Fitting a helical minibinder to S100-A10

The site on S100-A10 poses a mixed chemical problem. Its helices display greasy side chains next to acidic, basic and polar ones, so a binder must cover hydrocarbon surface while repaying polar groups for the water they lose. The binder here has 84 residues and meets the site with two helices. Every structure, and every gain or loss in binding, is a computational estimate rather than a measurement.

Target: MVVPSELEKAMEIFLMCFHKYSGDKEYLTKGDLQKLMENEFPEFLKNQNDPLAVDKIMKDLDQCRDGRVNFHSYFSLLAGLTIACNDYYTRHMIPNKK

Starting binder: SRLERLRKFLEMTQEGFTDHANNRVRRLNEDRAEEIAASDSEEEKEEIREAYDREIAYFKERAAEAEARVSNKIIEEIEEEEAN

Predicted starting complex, target first:
């Protein structure tokens, strides 16, 4: 069977999201990151209940202090989102977790 | 090939978790240093150290748990592909 797995489909979607918001410049500005989070991770932003959530995320990702999130740093963003989603899922989606 | 893509994705994912964790801990250590420098008493400084120790430990545990769940799924796909 030559059918992509659900994991492979998810991988492709994550990579396509980077290009959707970065365009030809191949990096995300803070404005691009804001749009990405609002459009693709709206429940995550809502659950943060913090108007500075994107600012804090950008601060973590912008190690060069140039206001840019390159493709490599994008995987750090995905890791942070995954950690947060796993924590949220464990606390809210699996009742009676012991 | 599919195997090559899976292995590359695993590598980039693991690097992403490593980079994120290192950056978060570095920021927490910087914040701790700022709070200690602003503190007037040794008792307050010790309370600050203990609070950051707990925060760092909690974060590391959560990060390791999330990384294991993602990495294991990718590794399972790699093992399936190698068996074919």
């Amino acid at each position: 069977m030559v059918v992509p797995s659900e994991l492979e489909k998810a991988m492709e979607i994550f990579l396509m999201c980077f290009h959707k918001y970065s365009g030809d410049k191949e990096y995300l500005t803070k404005g691009d990151l804001q749009k990405l989070m609002e459009n693709e991770f709206p429940e995550f932003l809502k659950n943060q209940n913090d108007p500075l959530a994107v600012d804090k995320i950008m601060k973590d990702l912008d190690q060069c202090r140039d206001g840019r999130v390159n493709f490599h740093s994008y995987f750090s963003l995905l890791a942070g989102l995954t950690i947060a989603c796993n924590d949220y899922y464990t606390r809210h989606m699996i009742p009676n977790k012991k | 090939s599919r195997l090559e893509r899976l292995r590359k994705f695993l590598e980039m994912t693991q690097e992403g978790f490593t980079d994120h964790a290192n950056n978060r801990v570095r920021r927490l250590n910087e914040d701790r240093a700022e709070e200690i420098a602003a503190s007037d008493s040794e008792e307050e400084k010790e309370e600050i150290r203990e609070a950051y120790d707990r925060e760092i430990a909690y974060f590391k545990e959560r990060a390791a748990e999330a990384e294991a769940r993602v990495s294991n799924k990718i590794i399972e796909e790699i093992e399936e592909e190698e068996a074919n």

All mutations are in the binder. Each variant is built on the current lead and compared with it, beginning with the starting binder.

R2, in helix 1, forms a salt bridge with target E8, and R69, in helix 2, hydrogen-bonds to target N86. What does R2W/R69L do to affinity?

Prediction: It reduces it sharply. No reliable bound structure emerges. Both polar links probably go, since tryptophan has no charge and leucine's side chain cannot hydrogen-bond.

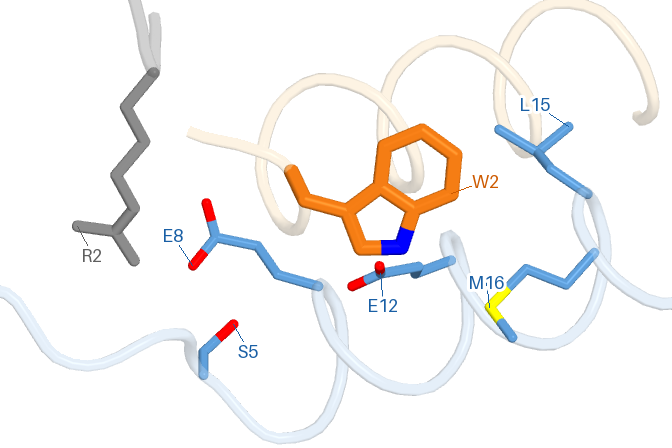
R2W overlaid on the earlier design's pose near target E8 and E12, with the old side chain gray, the new one orange and target residues blue. Dashes in these pictures mark polar contacts in a single prediction; some don't hold up in repeat predictions, and the text doesn't count them.

In helix 1, M12 lies against target F71 and F75, while R27 pairs with target D60. Would M12V/R27H strengthen the grip?

Prediction: No, it weakens it. V12 reaches only F75, and H27 rests on target K59 and D60 without a salt bridge. Shorter reach or lost charge could each be responsible.

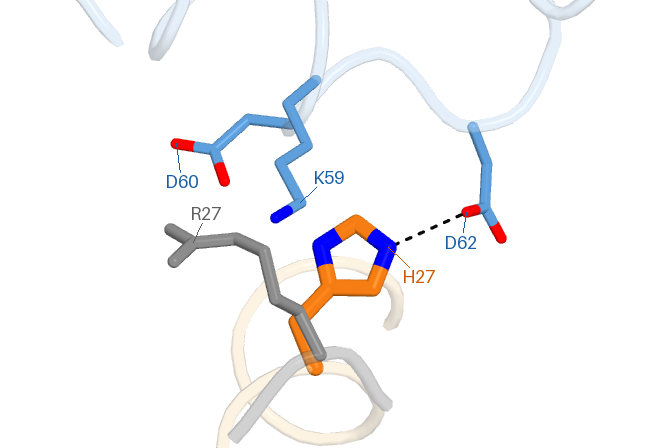
R27H beside target K59, D60 and D62.

F9, in helix 1, contacts target M11 and F75, and I74, in helix 2, contacts target L7. Does F9L/I74F improve binding?

Prediction: Yes, and it becomes the current lead. L9 keeps only M11, but F74 spans L7 and M11. Binder L6 also meets target E8, and binder D19 hydrogen-bonds to target Q63. Moving the ring may cover this greasy patch better, though neither mutation is tested alone.

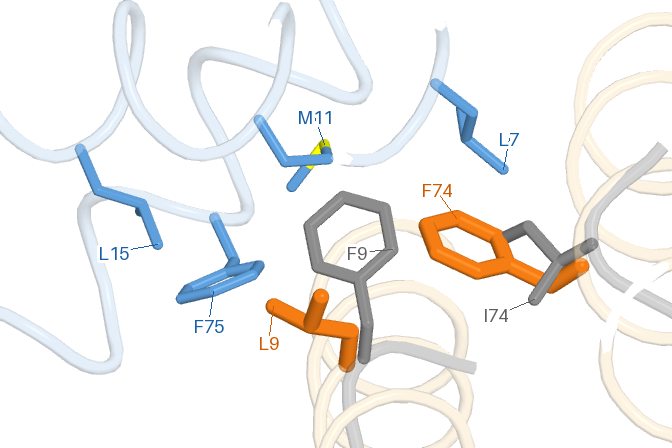
F9L/I74F with target L7, M11, L15 and F75.

In helix 2, F59 sits against target I83 and R62 against target D87. If only improvements are worth keeping, does F59H/R62S qualify?

Prediction: It doesn't; binding goes down. Both new side chains merely graze I83. Histidine is smaller and more polar than phenylalanine, and is probably a poorer cover for isoleucine, but the two effects are entangled.

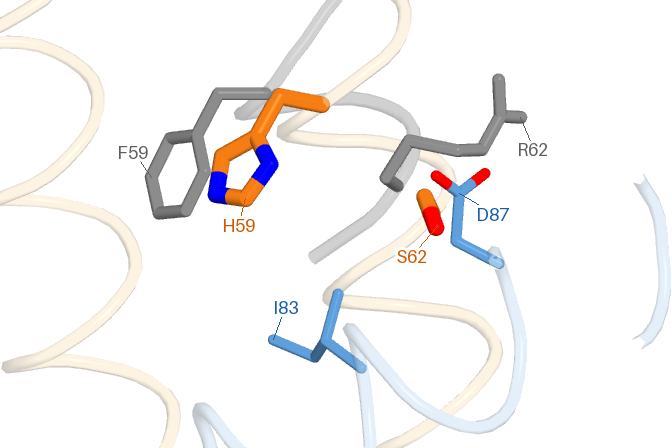
F59H/R62S near target I83 and D87.

F59 still rests on target I83, and R69 hydrogen-bonds to target N86 while lying near the like-charged target K97. Is binding lower or higher after F59H/R69Q?

Prediction: Much lower. H59 and Q69 scarcely reach I83 and N86, respectively. Any relief of charge repulsion appears too small to offset the looser contacts.

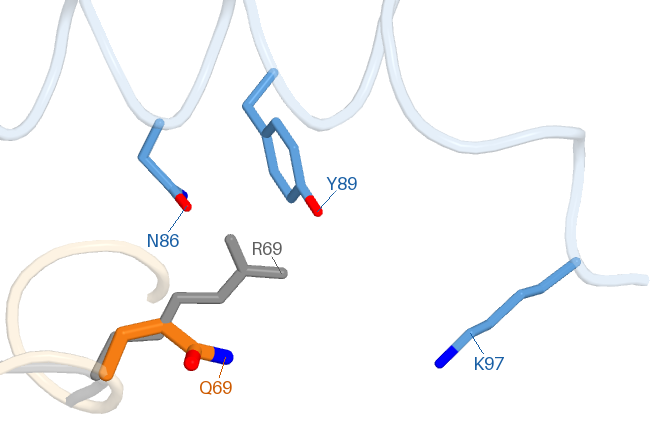
R69Q with target N86, Y89 and K97.

In helix 1, L6 touches target E8, and F17 covers target A79, T82 and I83. Good or bad for binding: L6N/F17V?

Prediction: Very bad. The complex cannot be modelled with confidence. Valine probably cannot fill the ring's space, and asparagine may also destabilize the helix.

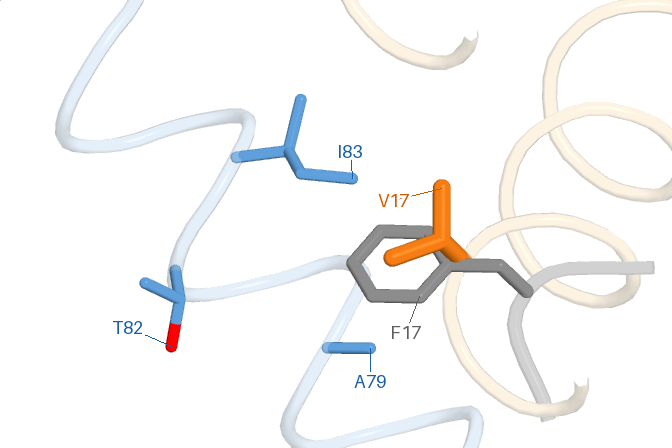
F17V near target A79, T82 and I83.

D31, in helix 1, has no consistent contact with the target. What does D31E do to affinity?

Prediction: It raises it, and the variant becomes the current lead. E31 only brushes target K56. Binder L9 gains target F75, binder H20 and R26 hydrogen-bond to the backbone of target S76 and D62, respectively, and binder D19 loses its bond to target Q63. Glutamate's longer reach toward lysine and its greater liking for helices may help, though so faint a contact hardly explains the gain.

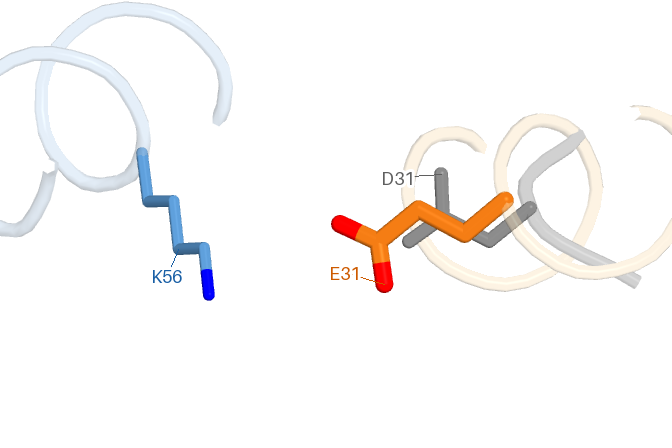
D31E near target K56.

In helix 1, the backbone of G16 hydrogen-bonds to target S76. R27 lies along target K56 and K59, despite their like charge, and pairs with target D60. Would G16D/R27G strengthen the grip?

Prediction: No, it weakens it greatly. No dependable binding arrangement is found. Aspartate may crowd a close approach between the chains, while glycine at 27 removes the salt-bridging group and probably loosens the helix.

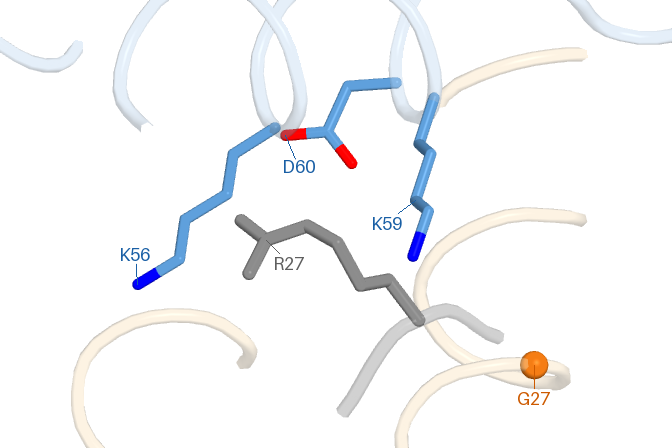
R27G overlaid on the earlier design's pose beside target K56, K59 and D60.

Also in helix 1, E15 touches target H72, while R26 hydrogen-bonds to the backbone of target D62 and Q63 and lies against target R65. Does E15S/R26K improve binding?

Prediction: No, it makes binding worse. S15 gains a hydrogen bond to H72, but K26 loses both backbone bonds and remains near the positive R65. Arginine's broad, forked tip may bridge this loop in a way lysine cannot.

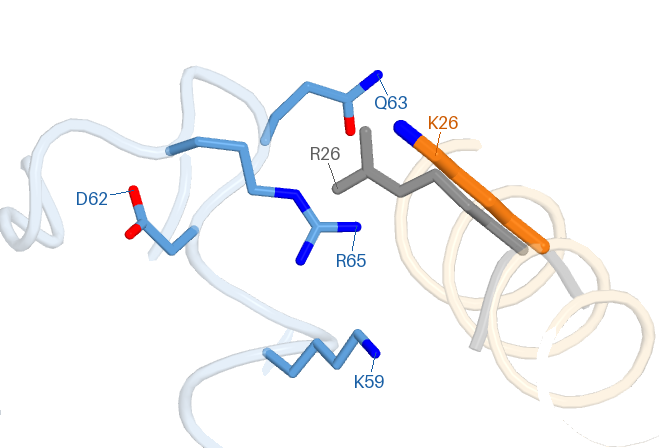
R26K with target K59, D62, Q63 and R65.

T13, in helix 1, lightly touches target M11, F75 and L78, and F17 covers target A79, T82 and I83. Does T13V/F17V earn a place as an improvement?

Prediction: It doesn't; binding drops steeply. Again the binder has no convincing placement. Both variants containing F17V behave this way, which points toward the missing ring without isolating it.

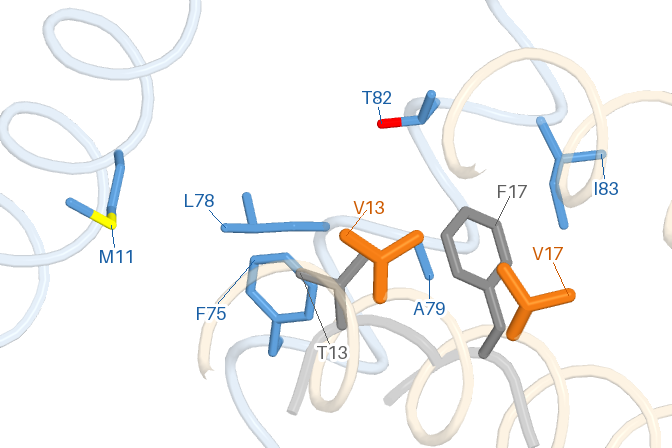
T13V/F17V with target M11, F75, L78, A79, T82 and I83.

R69, in helix 2, hydrogen-bonds to target N86. Is binding lower or higher after R69Q alone?

Prediction: Far lower. Q69 keeps a hydrogen bond to N86, yet binder H20 and R24 lose packing against target D60, and H20 loses its bond to the backbone of target S76. The local contact does not explain the drop; arginine's length or charge may help seat the whole binder.

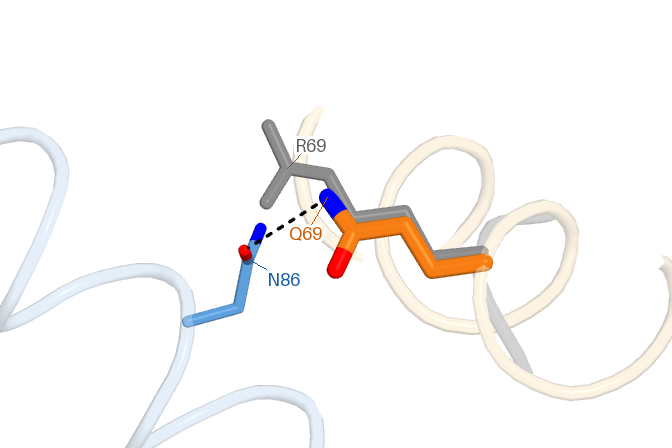
R69Q beside target N86.

F59, in helix 2, leans on target I83. Good or bad for binding: F59H alone?

Prediction: Very bad. H59 hardly reaches I83. Binder R62 gains a salt bridge to target D87, but helix 1 loses contacts with target V2, H72 and F75. This spot seems to need a nonpolar ring, consistent with both earlier F59H variants.

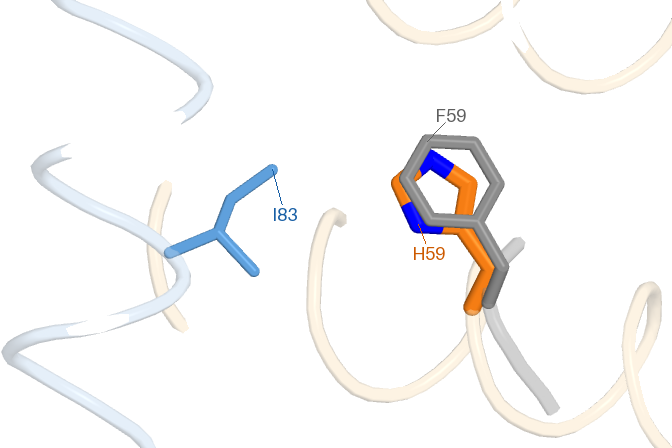
F59H beside target I83.

In helix 2, R62 contacts target D87, while E81 makes no lasting target contact. What does R62S/E81A do to affinity?

Prediction: It raises it, giving a new current lead. S62 skims target I83, N86 and D87, A81 stays clear of the target, and binder L9 gains contact with target M11. These contacts offer little explanation, and neither mutation can claim the credit. The earlier loss with F59H/R62S now looks attributable to F59H.

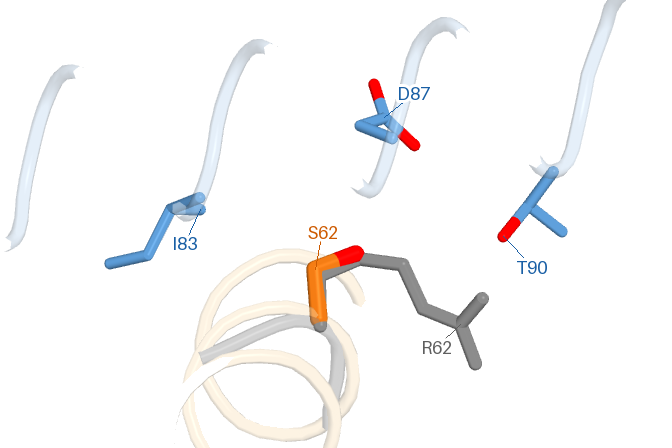
R62S near target I83, D87 and T90.

In helix 1, R2 touches target V2 and pairs with target E8, while R26 bonds to the backbone of target D62 and Q63. Would R2N/R26Y strengthen the grip?

Prediction: No, it weakens it severely. N2 just grazes its old partners, Y26 finds no stable contact, and binder R5 also loses its salt bridge to E8. The helix probably loses a polar anchor toward each end.

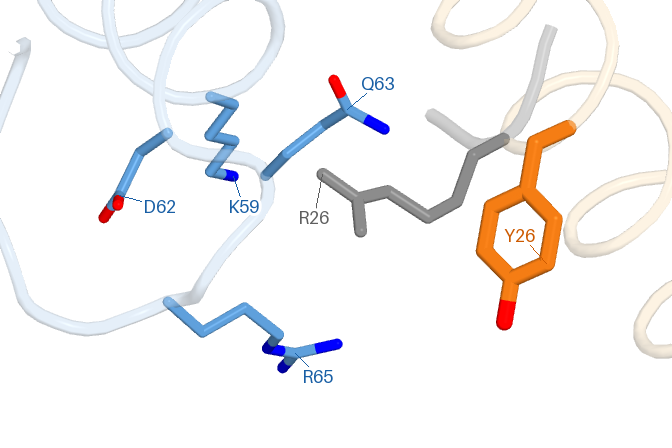
R26Y with target K59, D62, Q63 and R65.

G16, in helix 1, bonds through its backbone to target S76, and R69, in helix 2, bonds to target N86. Does G16A/R69A improve binding?

Prediction: No, it makes binding much worse. A16 touches target F75 in place of the S76 bond, and A69 no longer holds the target. Even a methyl at 16 may push the helices apart, but losing R69 could account for the drop by itself.

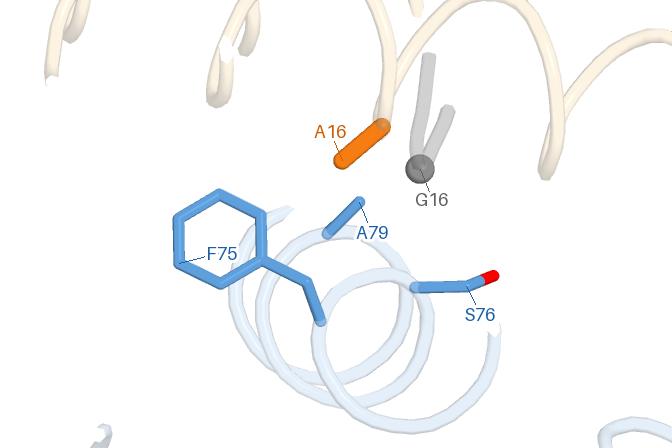
G16A with target F75, S76 and A79.

In helix 1, L9 contacts target M11 and F75, and R24 pairs with target D60. With room only for improvements, does L9W/R24K qualify?

Prediction: It doesn't; binding falls. W9 spreads over target E8, M11, E12 and L15 but leaves F75, and K24 loses the salt bridge. The broader footprint may be a poorer fit, or may simply fail to repay the lost charge pair.

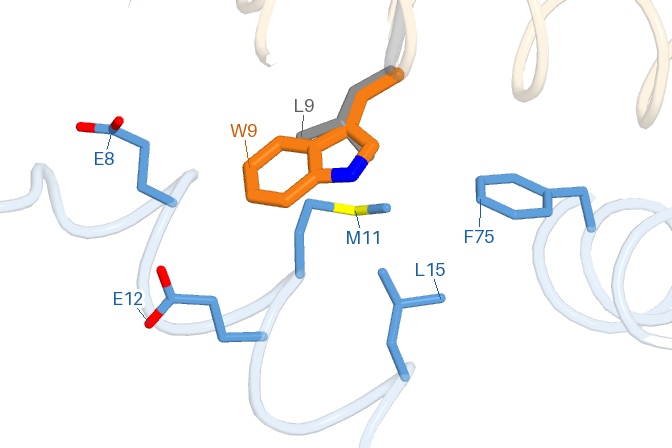
L9W with target E8, M11, E12, L15 and F75.

The best design overall carries F9L/D31E/R62S/I74F/E81A. It is predicted to bind far better than the starting binder, with a confidently modelled interface.

Final binder: SRLERLRKLLEMTQEGFTDHANNRVRRLNEERAEEIAASDSEEEKEEIREAYDREIAYFKESAAEAEARVSNKFIEEIEEAEAN

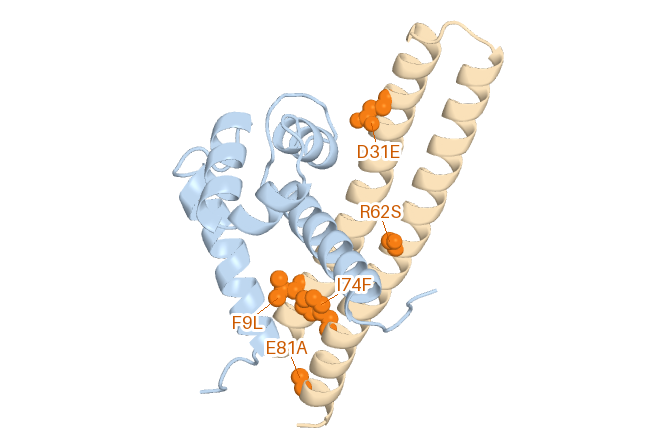
The final complex, with the target pale blue, the binder pale orange and side chains that differ from the start as orange spheres.

The predictions favor a nonpolar core fitted to the target's shape. Binder L9, M12 and F74 cover target L7, M11, F71 and F75, while binder F17 and F59 meet the patch around target I83. Glycine at binder position 16 leaves room for a close approach to target S76, alongside binder H20.

Around that core, they favor arginines: binder R2 and R5 at target E8, R24 and R27 at target D60, R26 at the backbone of target D62 and Q63, and R69 at target N86. Glutamate is preferred to aspartate at binder position 31, and serine at 62 with alanine at 81 is favored as a pair.

The clearest changes to avoid are F59H and R69Q, each predicted to be very costly alone. On weaker evidence from paired mutations, the predictions also discourage shrinking binder M12 or F17, enlarging G16 or L9, and replacing the arginines at 2, 24, 26 and 27, even with lysine at 24 or 26.